# Nanobody Variants Against an Hpt Domain: Interface Results

## Sequences

The target is an Hpt domain protein from Pirellulaceae, a small helical domain; the binder is a nanobody. Residues are numbered sequentially along each chain shown.

Target sequence: MNPTPNSLPDLRQLNQRLALHGVRVQAFLDGLTPRLDQLVRAVAEGNMAEVGRTSHFIHRCCDVYGYDDLAVKAGEVCQAAAACESMEVVGRKVVRLVGAFGRTSEGGQVTMAT

Starting nanobody sequence: QVQLQESGGGLVEAGGSLRLSCLGSGLFFLIFAVGWFRQAPGKEREFVASIRLSDGSTNYADSVKGRFTISRDNAKNTVYLQMSSLKPEDTAVYYCAGALTSTYSVWGQGTQVTVSS

Modelled complex:
């Protein structure tokens, strides 16, 4: 990752401080749920271009907001897609990223497809 | 792509037992939960049972609790539905479905279960 130096330094520090309070951090993570769903669907459909675009967006969001571990995981998906690695390799990296976001929480219910 | 295939359906007398299998193929690791659903002629598809593949936690419809057991074999990419004490009202086409997101979006073709009185 090649971040733009200091273009967003206050956002990282702010998000780290807000993480101590819980609420805004969870709202940010919940706001990325549609992108995570889009990423998983792209893997299932074999759409590597979409995997690349969506993982890049997630990477940028996590990097800007200072979630460094999540940004690394999203970056690995983007890099694997750009390198034309197999969809099995890319897909396993996607599952790891999604798991780090807690999207498959134990408390969540799965509903019938709409 | 991810695919699911049911097997194990058939004709069984009331009070009998039957085990259904749901075999996953392709990128099955994308599925975090599998559910069994059933549809009798002229009725809407209804939920039967589900299992979360990560921890094995299960959920059952009230109409099958104590009679049906859902289980998994992650090494074989297979989910099972053990049906016991079968009743004629259990007659239906049974479908397994996989969740990649918060909804079930991958479906098998179904297997017929017929319970005779």
């Amino acid at each position: 990752m090649n971040p733009t130096p200091n273009s967003l330094p206050d956002l990282r520090q702010l998000n780290q401080r807000l993480a101590l309070h819980g609420v805004r951090v969870q709202a940010f993570l919940d706001g990325l749920t549609p992108r995570l769903d889009q990423l998983v669907r792209a893997v299932a459909e074999g759409n590597m271009a979409e995997v690349g675009r969506t993982s890049h967006f997630i990477h940028r969001c996590c990097d800007v907001y200072g979630y460094d571990d999540l940004a690394v995981k999203a970056g690995e998906v983007c890099q694997a897609a750009a390198a034309c690695e197999s969809m099995e390799v890319v897909g396993r990296k996607v599952v790891r990223l999604v798991g780090a976001f807690g999207r498959t929480s134990e408390g969540g219910q799965v509903t019938m497809a709409t | 792509q991810v695919q699911l295939q049911e097997s194990g359906g058939g004709l069984v007398e009331a009070g009998g037992s039957l085990r259904l299998s749901c075999l996953g193929s392709g990128l099955f690791f994308l599925i975090f939960a599998v559910g069994w659903f059933r549809q009798a002629p002229g009725k809407e598809r209804e939920f039967v049972a589900s299992i979360r593949l990560s921890d094995g936690s299960t959920n059952y419809a009230d109409s099958v609790k104590g009679r049906f057991t859902i289980s998994r074999d992650n090494a074989k990419n297979t989910v099972y539905l053990q049906m016991s004490s079968l009743k004629p009202e259990d007659t239906a086409v049974y479908y397994c479905a996989g969740a990649l997101t918060s909804t079930y979006s991958v479906w098998g073709q179904g297997t017929q279960v017929t319970v005779s009185s």

Each effect reported here is read from how a structure prediction model scores the modelled interface; poses and outcomes alike are computed, not measured.

## The site

The target offers two surfaces. One is helical, with nonpolar Val40, Val43, Ala44 and Val95 set among charged Asp37, Arg41, Glu88 and Arg92. The other is a loop running from Gly108 to Ala113.

In the starting model, the binder's CDR1 covers the helices through Phe29 and Leu30, while its Phe32 reaches Thr104 and Val110. In CDR2, Arg52 hydrogen-bonds to the backbone of Gly108, and Asp55 sits near the target's Glu106, a like charge. CDR3 spans both surfaces: Leu100 meets Val40, Thr101 meets Asp37, and Ser102 and Tyr104 pair backbone to backbone with Thr111. This design is the first current lead.

## CDR1 and CDR3 over the helices

The first variant carries L30R. Leu30, in CDR1, rests against Val43 and Ala44 of the target. The variant ranks far lower, and the current lead stays. The model no longer settles on a reliable pose, so no new contacts can be read. A likely reason is that a charged arginine is poorly matched to this nonpolar patch.

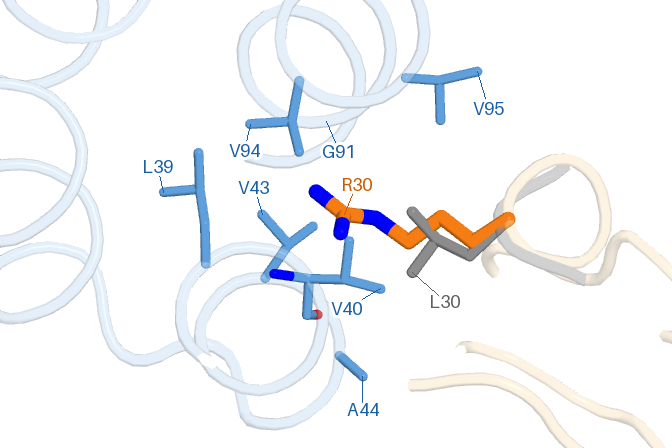
L30R beside target residues Val40, Val43 and Ala44, with the variant laid onto the earlier design's pose (old side chain gray, new one orange, target residues blue). Throughout, dashed lines are the polar contacts of just the one model drawn; the discussion ignores those that don't recur across predictions.

The next variant combines S50M in CDR2 with S105T in CDR3. Neither serine holds a steady target contact in the current lead. Predicted binding is far weaker, and the pair is dropped. The pose is again unreliable, and the lead's contacts do not explain the size of the loss.

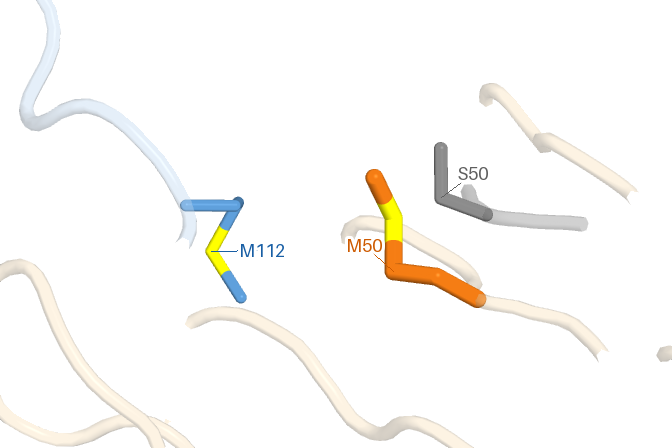
S50M beside target residue Met112.

L100D changes the CDR3 leucine that lies against Val40. The mutation is computed to be highly unfavorable, and the lead is unchanged. With no dependable pose, the inference rests on chemistry: aspartate brings a negative charge to a spot where leucine had a nonpolar neighbor.

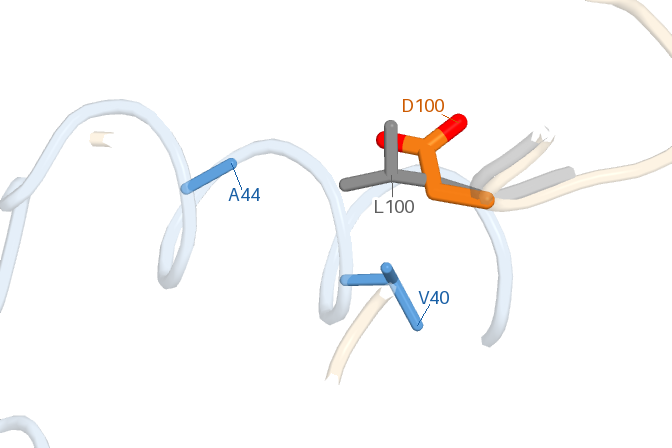
L100D beside target residues Val40 and Ala44, with the variant laid onto the earlier design's pose.

T101S+T103S trims two CDR3 threonines. Thr101 contacts Asp37, and Thr103 contacts Thr111 and Ala113. The variant ranks far lower and is not kept. Each mutation removes a methyl group, which may cost packing, but the model gives no trustworthy pose and the two changes cannot be separated.

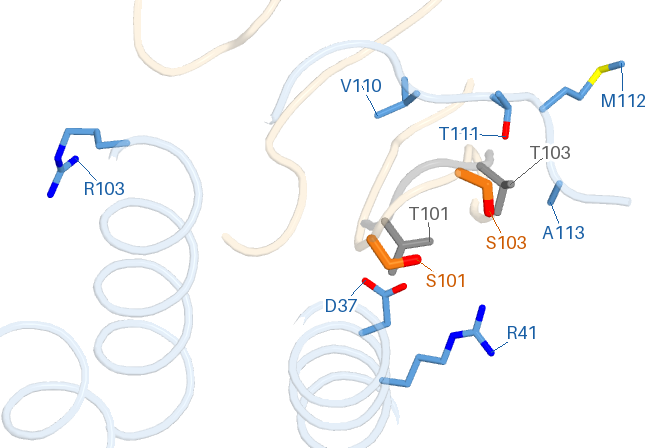
T101S and T103S beside target residues Asp37, Thr111 and Ala113.

## CDR2 at the Gly108 loop, and the helical face

R52N replaces the CDR2 arginine whose side chain hydrogen-bonds to the backbone of Gly108. Predicted binding falls far below that of the current lead, which stays in place. Asparagine is also polar but much shorter, so it probably cannot make the same reach; the pose is too uncertain to show this directly.

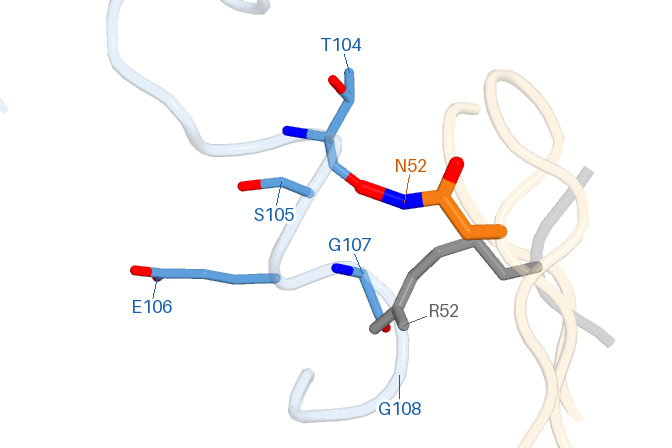
R52N beside target residues Glu106, Gly107 and Gly108.

L30Q+T101R returns to two positions already seen: Leu30 against Val43 and Ala44, and Thr101 against Asp37. The variant ranks far lower, leaving the lead as it was. Glutamine is uncharged, so polarity alone may be unwelcome at position 30. The possible attraction between Arg101 and Asp37 does not rescue the pair, and no reliable pose shows where either side chain goes.

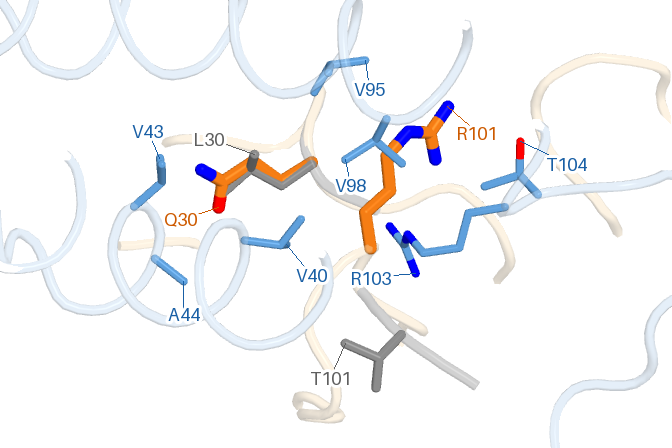
L30Q and T101R beside target residues Val40, Val43 and Ala44, with the variant laid onto the earlier design's pose.

L27M+A99M lengthens one side chain in each of two loops. Leu27, in CDR1, grazes Val43 and Met87; Ala99, in CDR3, lies against Val110. The variant ranks level with the current lead and is not carried forward. Met27 now packs more fully on Val43 and Met87, while Met99 loses steady contact and the pose shifts. Gain and loss may offset each other.

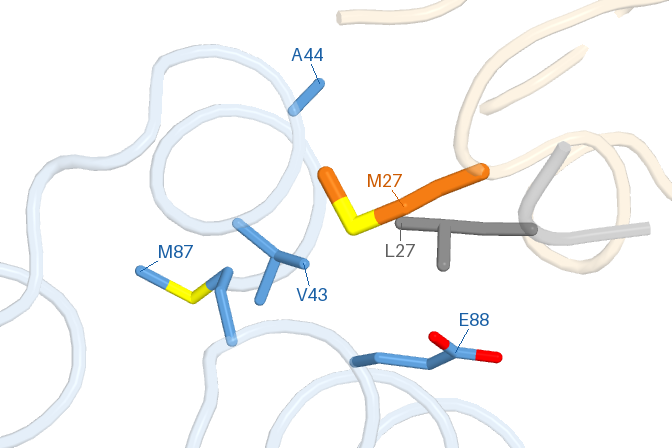
L27M beside target residues Val43, Met87 and Glu88.

F29W+S102L pairs a CDR1 change with a CDR3 change. Phe29 spreads over Glu88, Gly91, Arg92 and Val95, while Ser102 pairs with Thr111 through its backbone. The variant is computed to be far less favorable, and the lead remains. Tryptophan may be too large for the space phenylalanine fills, but the pose is unreliable and leucine at 102 could equally be responsible.

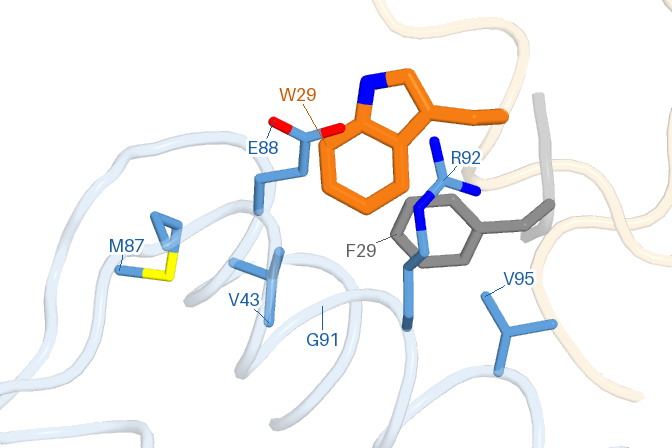
F29W beside target residues Glu88, Gly91, Arg92 and Val95.

## The charged edges and the CDR3 tip

D55S+Y104D alters charge at two places. Asp55, in CDR2, sits near the like-charged Glu106. Tyr104, in CDR3, packs on Val110 and pairs with Thr111 through its backbone. This variant ranks higher and becomes the current lead. Asp104 now forms a salt bridge with Arg41, and Ser55 only grazes Glu106. The pose shifts as well: Leu100 reaches Ala44, and Ser102 hydrogen-bonds to Asp37 through both backbone and side chain. Better charge matching is a plausible reason, though the two mutations are not tested apart.

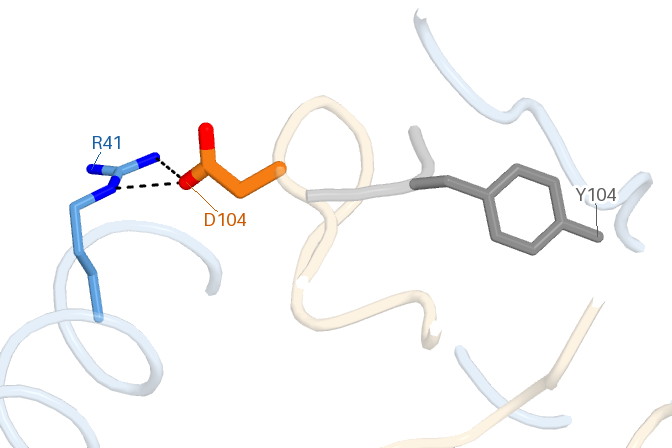
Y104D beside target residue Arg41, with the old binder laid onto the new pose.

R52E+S57K is built on that new lead. There, the Arg52 side chain hydrogen-bonds to the backbone of Ser105 and Gly108, and Ser57, also in CDR2, brushes Glu106. Predicted binding is weaker, so the lead holds. Neither new side chain finds a steady contact. Losing the arginine's hydrogen bonds probably matters, and Lys57 gains no stable pairing with Glu106 in return.

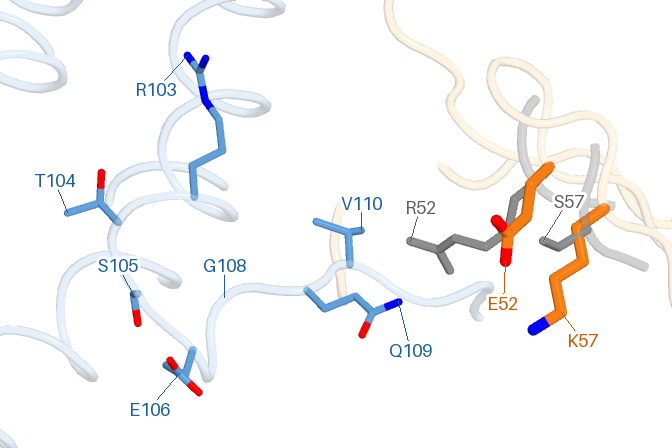
R52E and S57K beside target residues Ser105, Glu106 and Gly108.

A99Q+L100Y changes neighboring CDR3 residues. Ala99 packs on Met112; Leu100 packs on Val40 and Ala44, and its backbone hydrogen-bonds to Arg103. The pair is computed to be favorable and is carried forward as the current lead. Tyr100 keeps Val40 and Ala44, and Gln99 lightly touches Gln109, Val110 and Thr111. The backbone bond to Arg103 and Phe32's contact with Thr104 both disappear, so the contacts alone do not account for the gain.

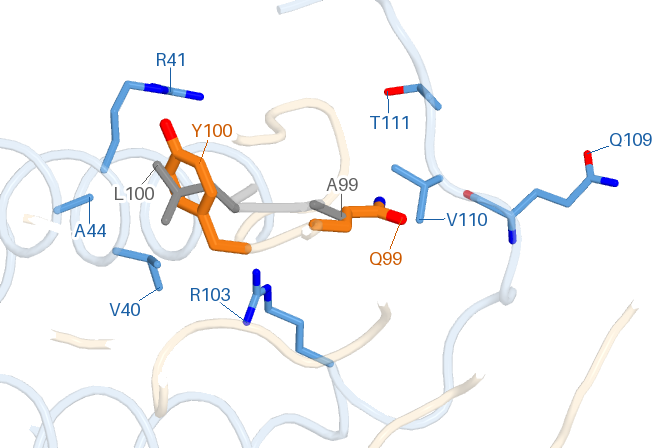
A99Q and L100Y beside target residues Val40, Ala44, Val110 and Thr111.

## CDR1 beside Val110, and the end of CDR3

F32Q+V34L alters two CDR1 residues. In this lead, Phe32 has no steady target contact and Val34 only skims Val110. The variant ranks lower and is set aside. Gln32 now lies against Val110, Leu34 grazes Met112, and the pose shifts. The listed contacts do not explain the drop, since position 32 appears to gain one.

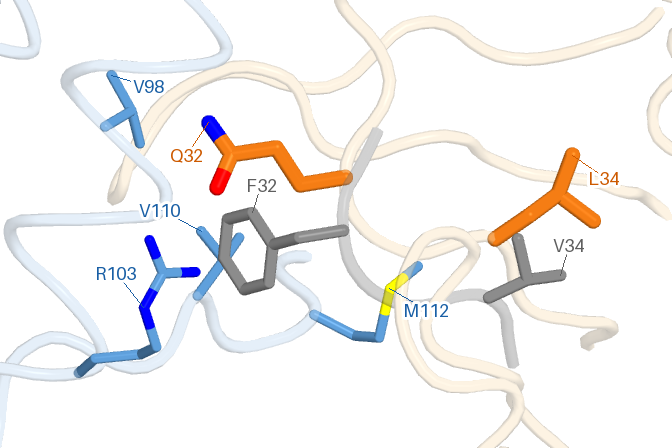
F32Q and V34L beside target residues Val110 and Met112.

S105L is a single change near the end of CDR3, where the Ser105 side chain hydrogen-bonds to the backbone of Thr111. Predicted binding is stronger, and the variant becomes the current lead. Leu105 gives up that hydrogen bond and packs on Met112, while the binder's framework Phe47 gains contact with Ala113. Leucine's larger nonpolar surface likely suits this methionine.

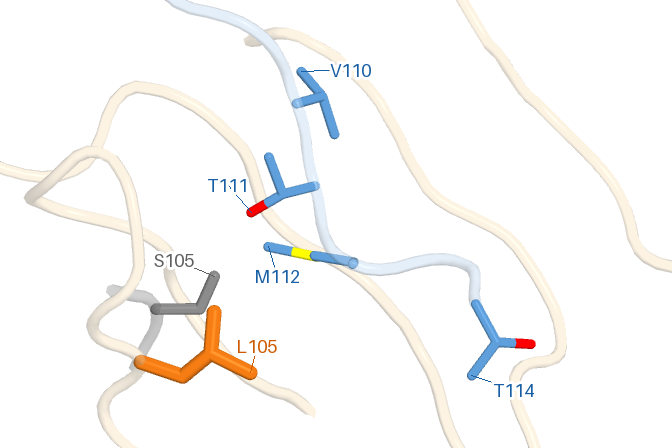
S105L beside target residues Val110, Thr111 and Met112.

L30N+G35S changes CDR1 twice. Leu30 still covers Val43 and Ala44, and Gly35 skims Met112. The variant ranks far lower, and the lead stands. Asparagine is polar where the neighbors are nonpolar, a likely problem, but G35S may contribute and the pose cannot be trusted.

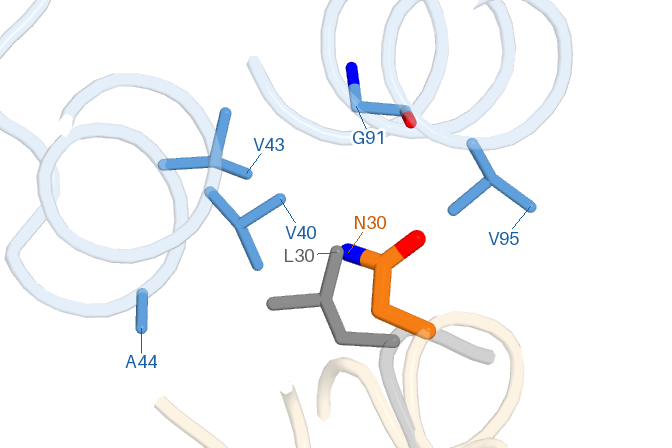
L30N beside target residues Val40, Val43 and Ala44, with the variant laid onto the earlier design's pose.

F32H tests position 32 alone. In the current lead, Phe32 packs on Val110. The mutation is computed to be unfavorable, and phenylalanine is retained. His32 makes no steady target contact; although aromatic, it is smaller and more polar, which probably suits Val110 less well.

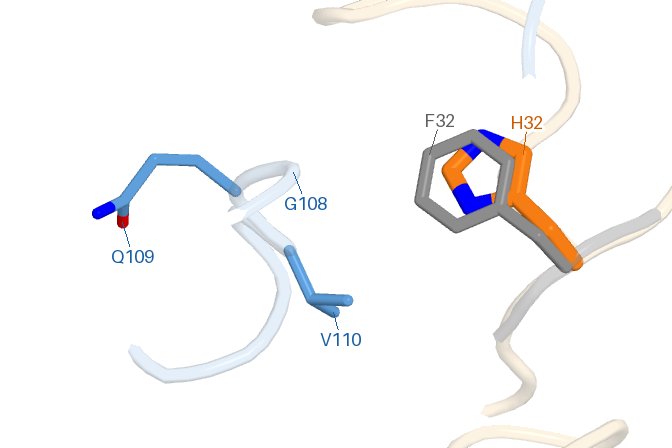
F32H beside target residues Gly108, Gln109 and Val110.

F29I+Y100W is the last variant. Phe29 covers Glu88, Gly91, Arg92 and Val95, and Tyr100 packs on Val40 and Ala44. Predicted binding is much weaker, and the lead is kept. Ile29 retains only Arg92, whereas Trp100 adds Arg41 and Leu30 adds Val40. The lost coverage at position 29 is the likelier cause, though the pair does not isolate it.

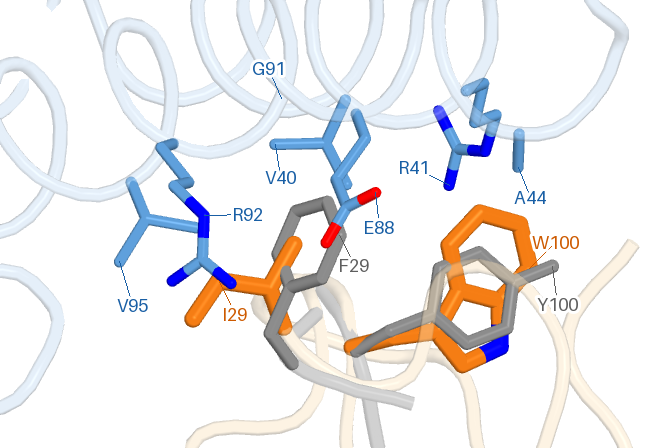
F29I and Y100W beside target residues Val40, Ala44, Glu88, Arg92 and Val95.

## The final interface

The best design is the S105L variant, which carries D55S, Y104D, A99Q, L100Y and S105L relative to the start. It ranks far higher than the starting design, with a confidently predicted interface.

Final nanobody sequence: QVQLQESGGGLVEAGGSLRLSCLGSGLFFLIFAVGWFRQAPGKEREFVASIRLSSGSTNYADSVKGRFTISRDNAKNTVYLQMSSLKPEDTAVYYCAGQYTSTDLVWGQGTQVTVSS

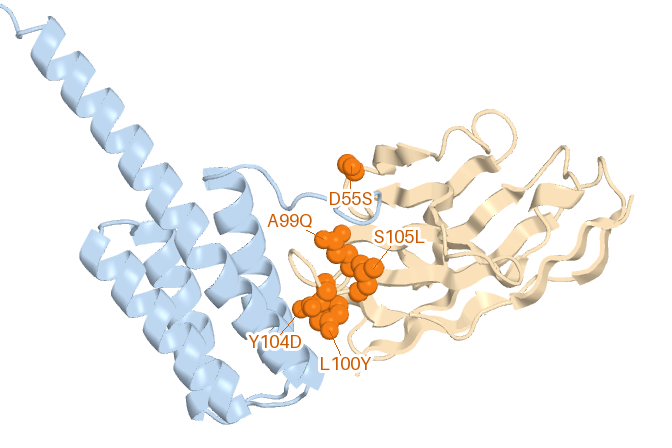
The whole final complex, with the target pale blue, the binder pale orange, and side chains that differ from the start shown as orange spheres.

## What this target wants from a binder

The predictions favor a nonpolar CDR1 against the helices. Leucine at binder position 30 suits Val43 and Ala44; arginine, glutamine and asparagine all accompany large losses, although only arginine is tested alone. Phenylalanine is favored at 29, with tryptophan and isoleucine each failing as part of a pair. At 32, phenylalanine is preferred over histidine in a direct test.

In CDR2, arginine at 52 is worth keeping for its reach to the Gly108 backbone: asparagine fails alone, and glutamate fails alongside S57K.

In CDR3, position 100 should meet Val40 and Ala44 without a negative charge. Tyrosine is part of a favorable pair, while tryptophan appears only in a failed one. Aspartate at 104 can pair with Arg41, though its benefit is not separated from that of D55S. Leucine at 105 has the clearest support, improving the prediction by itself against Met112. Threonine at 101 and serine at 102 are best left alone, since every variant changing them ranks far lower, always with a second mutation present.

The main things to avoid are polar or charged side chains over the valine and alanine patch, and loss of the arginine that reaches the Gly108 loop.